The starting design is an 85-residue minibinder that has no reliably predicted position on its target, a NUDIX hydrolase domain-containing protein from Sinorhizobium.

Target: MSPDAQKVLIYATWRGSLLVFDEPDFPEIELQVPGGTIEPGESPEGAARREFFEETGLTLPDTATQFATRDFRYGKGDREICHRRHYFHVALEGEQRQT

Starting design: MKFRVEEKKVVEEGGFVFLFMKVRDPGGRIRELEADLEPDGDVPPAVGEFLLADALNAIREQLEDLAEDAGMSPEEVEALLEELR

Structure prediction before any mutation:
Amino acid sequence: MSPDAQKVLIYATWRGSLLVFDEPDFPEIELQVPGGTIEPGESPEGAARREFFEETGLTLPDTATQFATRDFRYGKGDREICHRRHYFHVALEGEQRQT
Amino acid sequence: MKFRVEEKKVVEEGGFVFLFMKVRDPGGRIRELEADLEPDGDVPPAVGEFLLADALNAIREQLEDLAEDAGMSPEEVEALLEELR
């Protein structure tokens, strides 16, 4: 069954630290990574590159790898909703082409 | 109208984490919420901690959606999310 929505999440590390955003409006969520919804016709890798640039201003290196995929299913009314999340990791400090 | 957490467990084994939760909706139906963050290769140990946080965020998004459909108050949603930690 095809998912009702697909998202990407990018875990980018730099010198042992993870690139995260603060969310003051949601203080219980201290750790947010770049990510977003995969658009129709877009590959998970393409979406990861687009979302990473949109949120960080950085080009996602081609050394980034997807390390996990997970389906989250729940009932909504009489329907079952499935959201698929794709998880990417990249080590930024090791890139030779980040110019 | 109330959602009730009936089961919550986090299983950490090796380099992966499972989060499993059962929530009873106001109509008495059990909703299963699961997050299985199984890496395909080596990842830094700190990534495992953030994968759990991301799974909780994904569940929060689902609970917020259910709250909108079922009239669940923001306070009830927040209480459920607090039980995940």
């Amino acid at each position: 069954m095809s998912p009702d929505a697909q998202k990407v999440l990018i875990y980018a590390t730099w010198r042992g630290s993870l690139l995260v955003f603060d969310e003051p409006d949601f203080p219980e969520i201290e750790l947010q990574v770049p990510g977003g919804t995969i658009e129709p016709g877009e590959s998970p890798e393409g979406a990861a590159r687009r979302e990473f640039f949109e949120e960080t201003g950085l080009t996602l290196p081609d050394t980034a790898t997807q390390f996990a995929t997970r389906d989250f299913r729940y009932g909504k009314g009489d329907r079952e909703i499935c959201h698929r999340r794709h998880y990417f990791h990249v080590a930024l400090e090791g890139e030779q082409r980040q110019t | 109208m109330k959602f009730r957490v009936e089961e919550k467990k986090v299983v950490e084994e090796g380099g992966f984490v499972f989060l499993f939760m059962k929530v009873r909706d106001p109509g008495g139906r059990i909703r299963e919420l699961e997050a299985d963050l199984e890496p395909d290769g080596d990842v830094p140990p700190a990534v495992g901690e953030f994968l759990l946080a991301d799974a909780l965020n994904a569940i929060r998004e689902q609970l917020e959606d259910l709250a909108e459909d079922a009239g669940m108050s923001p306070e009830e949603v927040e209480a459920l999310l607090e039980e995940l930690r």

Every structure and binding outcome here is a computer prediction, not a measurement. Each mutant is made from the best design so far, the incumbent, and compared with it.

## Mutant 1: positions 35 and 44

Problem: The binder changes A to L at position 35, in strand 3, and P to Q at loop position 44. Neither has established contacts. Is the pair a help, a hindrance or neither for predicted binding?

Solution: A hindrance. This mutant also lacks a dependable pose, so contacts offer no explanation. The starting design remains the incumbent.

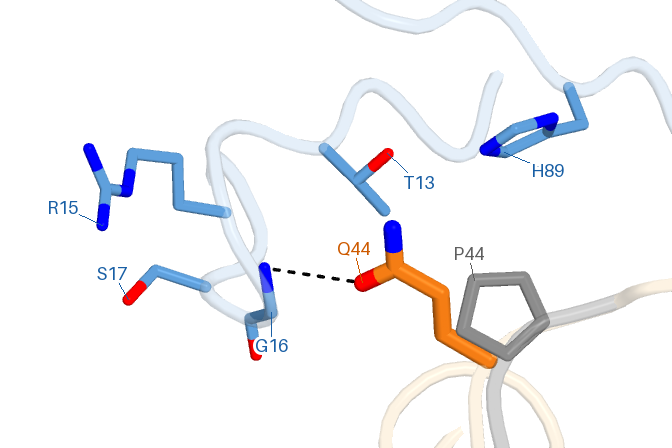
P to Q at position 44 near target T13, S17 and H89, with the old side chain gray, the new one orange and target residues blue. Throughout, dashed lines are the polar contacts of just the one model drawn; the discussion ignores those that don't recur across predictions.

## Mutant 2: positions 43 and 48

Problem: Take V to L at loop position 43 and G to K at position 48, in helix 1, again without known contacts. Would this mutant be predicted to bind less well?

Solution: No, better, and it becomes the incumbent. A pose emerges with L43 against target F67 and H89, while K48 makes no lasting contact. Leucine may reach those rings more easily, and replacing glycine may steady the helix, but their contributions cannot be separated.

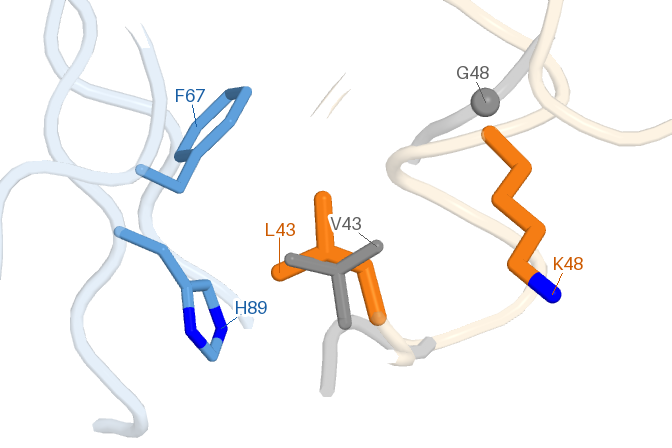
V to L at position 43 and G to K at 48, with target F67 and H89.

## Mutant 3: positions 46 and 60

Problem: In helix 1, A46 rests on target S17 and R60 grazes target I29. Would A to T at position 46 with R to Y at position 60 mature predicted affinity?

Solution: No, it erodes sharply, and the pair is dropped. The pose becomes uncertain. Branched threonine may crowd the target's loop, or tyrosine may suit its surroundings less than charged arginine; either could be responsible.

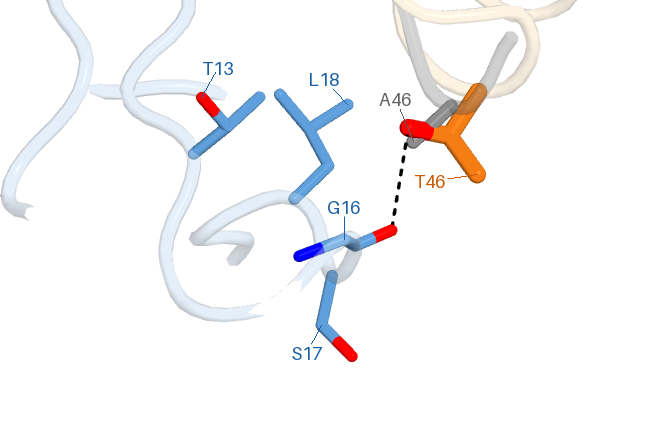
A to T at position 46, with target T13, G16, S17 and L18.

## Mutant 4: position 50

Problem: F50, in helix 1, nestles among target Y11, L18, V20, L31, Q32 and V33. What is the predicted verdict on F to L at position 50?

Solution: A large hindrance, so F50 stays. No reliable pose survives. Leucine is hydrophobic too, but probably cannot fill this largely nonpolar pocket as the broad ring does.

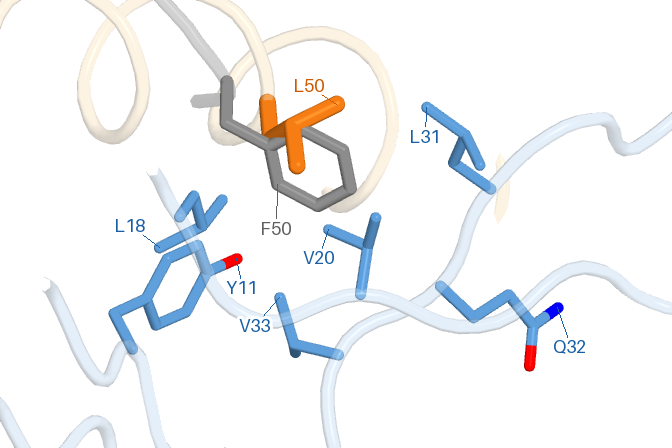
F to L at position 50, with target Y11, L18, V20, L31, Q32 and V33.

## Mutant 5: position 58

Problem: A58, in helix 1, touches target F72 and R85. Would A to V at position 58 be expected to weaken binding?

Solution: No, predicted binding improves, giving a new incumbent. V58 keeps the same partners, and its two extra methyl groups plausibly fill spare room. Elsewhere, binder D36 gains a backbone hydrogen bond to target R70, though binder E78 nears the like-charged target E28.

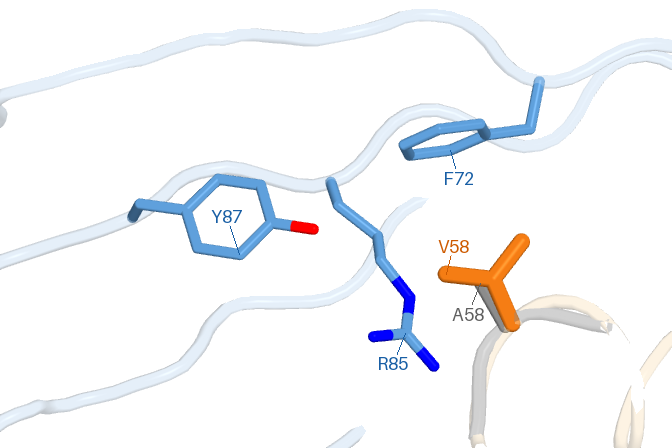
A to V at position 58, with target F72, R85 and Y87.

## Mutant 6: position 62

Problem: Q62, in helix 1, lies against target Y74. Would Q to L at position 62 count as affinity-maturing in the prediction?

Solution: No, predicted affinity erodes, and Q62 stays. Leucine touches target F72 as well as Y74, and binder R31 gains a hydrogen bond to the backbone of target G75. However, binder D65 and L66 lose their packing on target K76, and binder A46 leaves target S17. These losses may outweigh the gains.

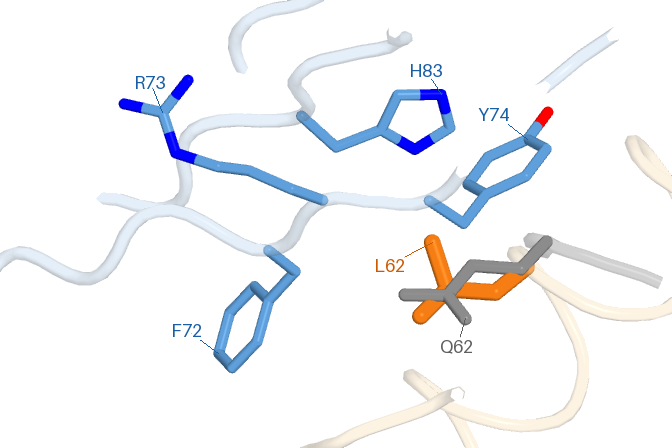
Q to L at position 62, with target F72, R73, Y74 and H83.

## Mutant 7: position 61

Problem: E61, in helix 1, forms salt bridges with target K7 and R85. Does E to P at position 61 help or hinder predicted binding, or neither?

Solution: It hinders greatly and is discarded. The mutant has no trustworthy pose. Proline removes the negative charge and cannot donate a helical backbone hydrogen bond, so both charge pairing and helix shape probably suffer.

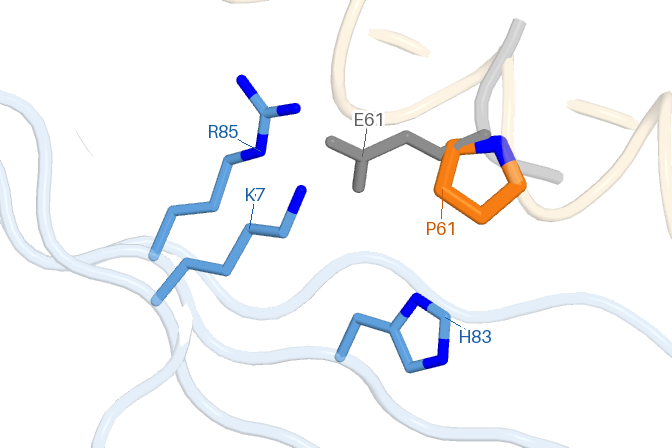
E to P at position 61, overlaid on the earlier pose with target K7, H83 and R85.

## Mutant 8: positions 54 and 58

Problem: In helix 1, D54 forms a salt bridge with target R85 and a hydrogen bond with target Y87, while V58 touches target F72 and R85. Would D to E at position 54 with V to L at position 58 lower predicted affinity?

Solution: Yes, by a lot, so neither is kept. Both residues retain their partners, and binder L51 gains target F67. But binder E61 loses its salt bridge to target K7, and binder A35 and L56 lose target F72 and E30, respectively. One or both longer side chains may nudge the helix out of place.

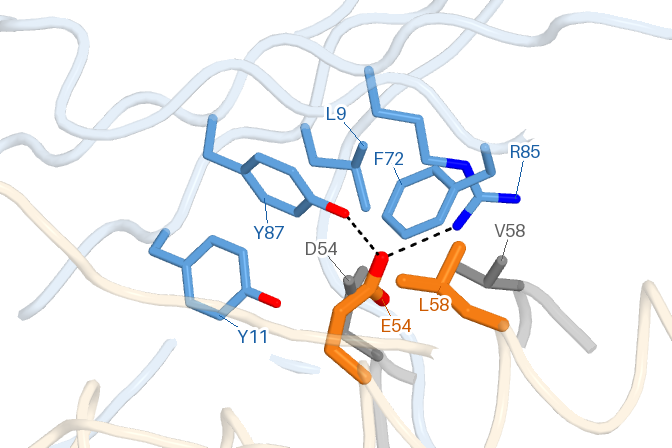
D to E at position 54 and V to L at 58, with target Y11, F72, R85 and Y87.

## Mutant 9: position 53

Problem: A53, in helix 1, only brushes target E30 and L31. Would A to Q at position 53 be expected to mature affinity?

Solution: Yes, predicted affinity rises, and this mutant takes over. Q53 hydrogen-bonds to target E30, probably because its amide reaches an acid that alanine cannot engage. The gain comes despite binder L56 and R60 losing their packing on target E30 and I29, respectively.

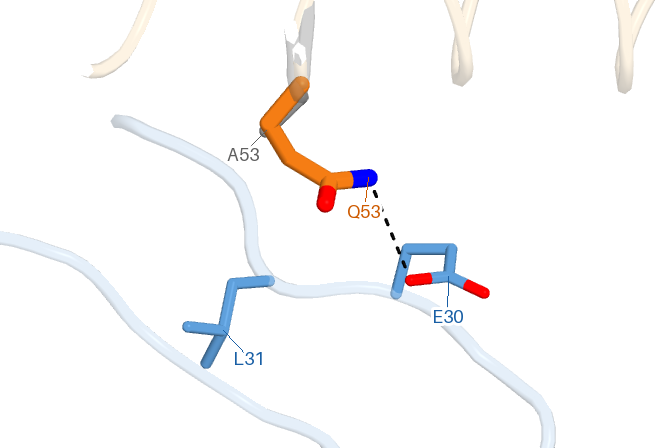
A to Q at position 53, with target E30 and L31.

## Mutant 10: position 36

Problem: D36, in strand 3, holds target R70 through a backbone hydrogen bond and a salt bridge. What is the predicted verdict on D to L at position 36?

Solution: A severe hindrance, and D36 stays. The pose is no longer dependable. Leucine cannot pair with arginine's charge, which may contribute, although it could also disturb the binder's own strand.

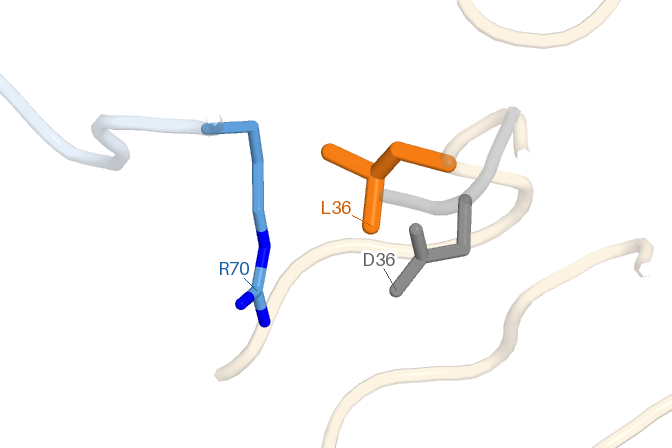
D to L at position 36, with target R70.

## Mutant 11: position 53

Problem: Q53 hydrogen-bonds to target E30. Would Q to K at position 53 be predicted to bind less well?

Solution: Yes, less well, so Q53 remains. Despite its opposite charge, lysine forms no stable contact with the acid. Binder R60 also loses its salt bridge to target E30, and binder N57 its hydrogen bond to the backbone of target L31. This polar network seems to depend on geometry as well as charge.

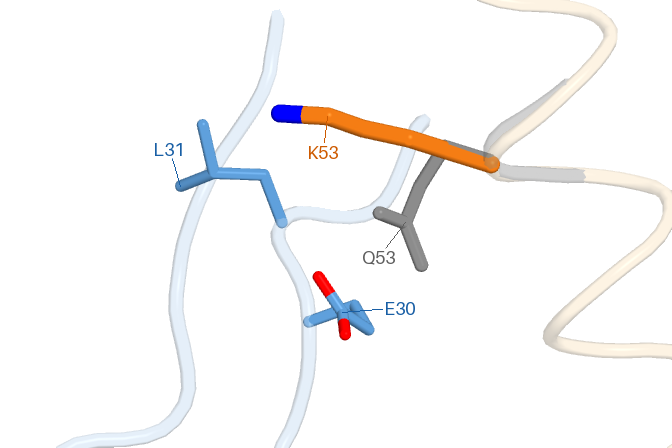
Q to K at position 53, with target E30 and L31.

## Mutant 12: position 51

Problem: L51, in helix 1, sits against target Y11 and F67. Would L to E at position 51 mature predicted affinity?

Solution: No, it erodes heavily, and L51 is retained. No convincing pose remains. Burying a carboxylate against aromatic rings likely costs it the surrounding water without supplying a countercharge.

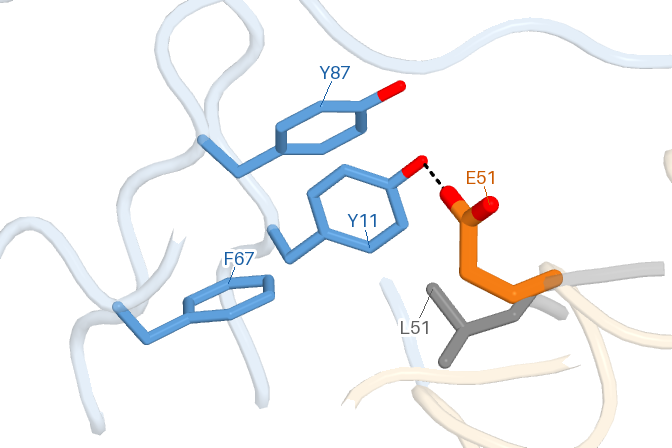
L to E at position 51, with target Y11, F67 and Y87.

## Mutant 13: position 66

Problem: L66, in helix 1, leans on target Y74 and K76. Is L to I at position 66 a help, a hindrance or neither for predicted binding?

Solution: A help, and it joins the incumbent. I66 keeps both partners, while binder D54 gains a hydrogen bond to target Y11. The different branching may seat the helix better, though the contacts show no direct link.

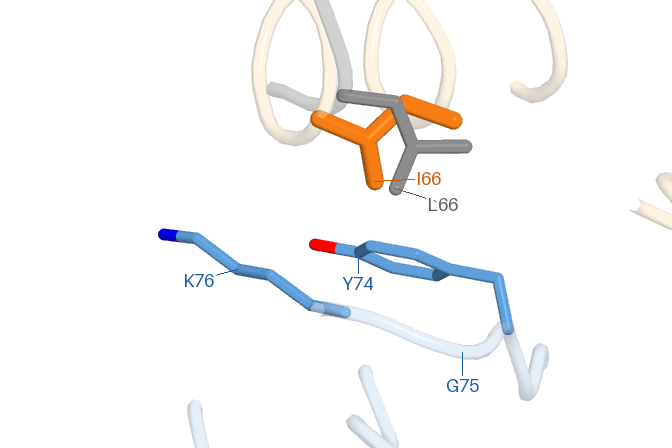
L to I at position 66, with target Y74, G75 and K76.

## Mutant 14: position 36

Problem: In the present incumbent, D36 only skims target R70 and F72. Would D to L at position 36 be expected to weaken binding in this setting?

Solution: Yes, predicted binding is again far poorer, and D36 stays. L36 rests on target R70, and binder E34 forms a salt bridge to that arginine. However, binder A35, L37 and D40 lose their holds on target F72, Y87 and F67, respectively. Since D36 has no salt bridge to lose here, aspartate may matter for positioning the strand.

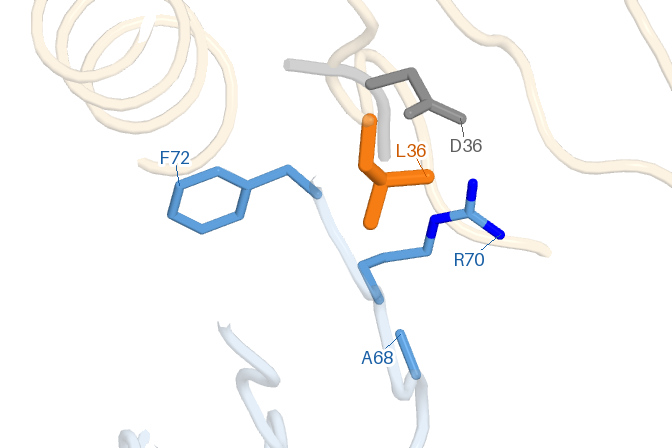
D to L at position 36, with target A68, R70 and F72.

## Mutant 15: position 41

Problem: Loop residue G41 has no persistent target contact. Would G to S at position 41 be affinity-maturing in the prediction?

Solution: No, predicted affinity stays about flat, and the incumbent stands. S41 grazes target F67, which binder D40 and L51 now also lie against. These additions apparently contribute little.

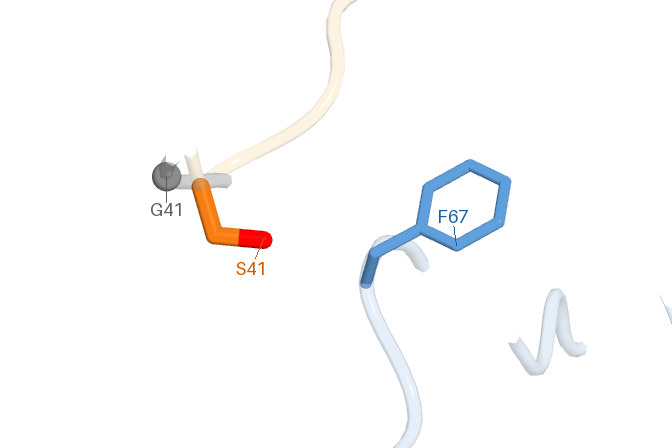
G to S at position 41, with target F67.

## Mutant 16: position 39

Problem: Loop residue P39 rests on target F67. What is the predicted verdict on P to R at position 39?

Solution: A major hindrance, so P39 stays. Arginine finds no regular partner. Binder D40 loses its backbone hydrogen bond with target F67, and binder I66 leaves target K76. Proline probably both covers the aromatic ring and shapes the loop.

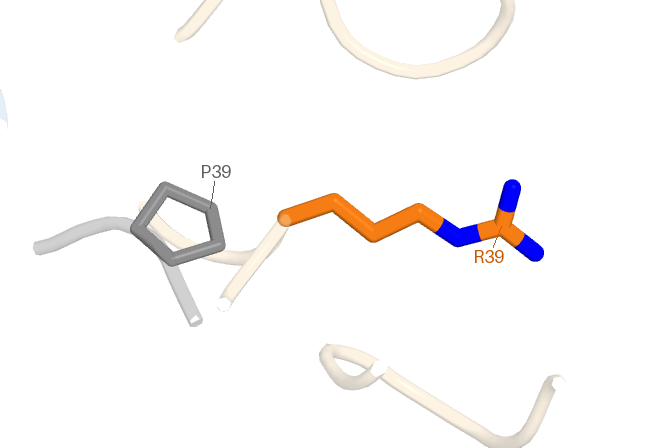
P to R at position 39, with the old binder overlaid on the new pose and no target residue near enough to draw.

## Mutant 17: position 40

Problem: Loop residue D40 shares a backbone-to-backbone hydrogen bond with target F67. Would D to P at position 40 be predicted to bind less well?

Solution: Yes, much less well, and it is not kept. The binder shifts, leaving P40 in only faint contact with target F67. New contacts form, but binder A35, L37 and P39 all lose their aromatic partners. Proline lacks a backbone NH and restricts the chain, either of which could undo the pairing.

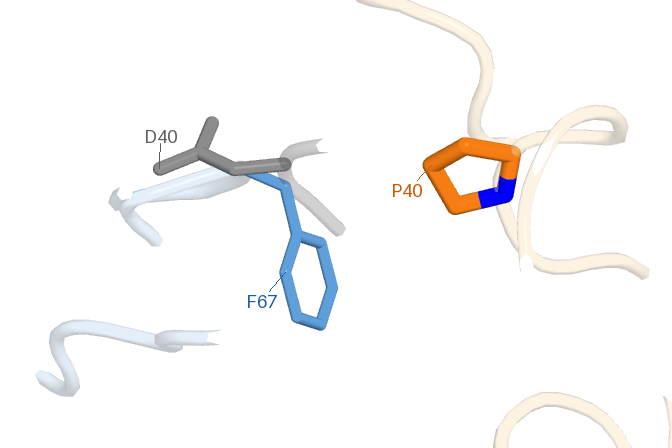
D to P at position 40, with target F67 and the old binder overlaid on the new pose.

## The final design

The overall best is mutant 13. It carries V to L at position 43, G to K at 48, A to Q at 53, A to V at 58 and L to I at 66. It has a confidently modelled interface and is predicted to bind far better than the start.

Final design: MKFRVEEKKVVEEGGFVFLFMKVRDPGGRIRELEADLEPDGDLPPAVKEFLLQDALNVIREQLEDIAEDAGMSPEEVEALLEELR

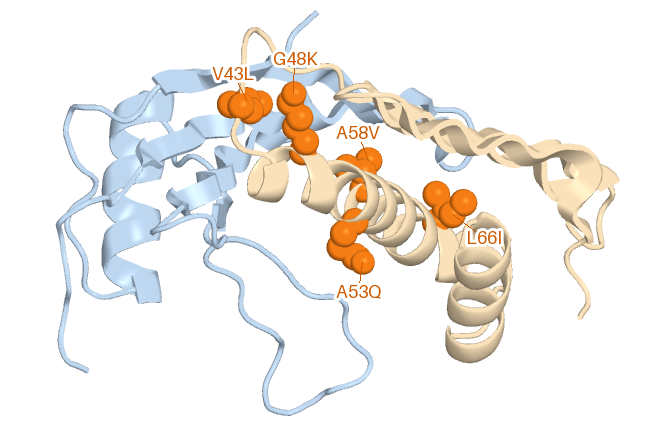
The final complex, with the target pale blue, the binder pale orange and side chains that differ from the start as orange spheres.

## What this target wants

The predictions favor a hydrophobic center. Binder F50 supplies a large ring to the pocket around target Y11, L18, V20 and V33, flanked by nonpolar V47 and L51. Binder P39 and L43 cover target F67, and the backbone at position 40 pairs with that residue. Farther along, binder V58 suits target F72, and I66 suits target Y74 and K76.

Around this center they favor well-placed polar groups. The binder's acids D54, E61 and D65 meet the target's basic R85, K7 and K76, while binder Q53 and R60 engage target E30. Aspartate is preferred to leucine at position 36, even when its own contacts are faint.

They disfavor leucine at binder positions 50 and 62, an acid at 51, lysine at 53, arginine at 39, proline at 40 or 61, and lengthening 54 and 58 together. A substitution that adds a local contact can still lower predicted affinity when contacts elsewhere give way.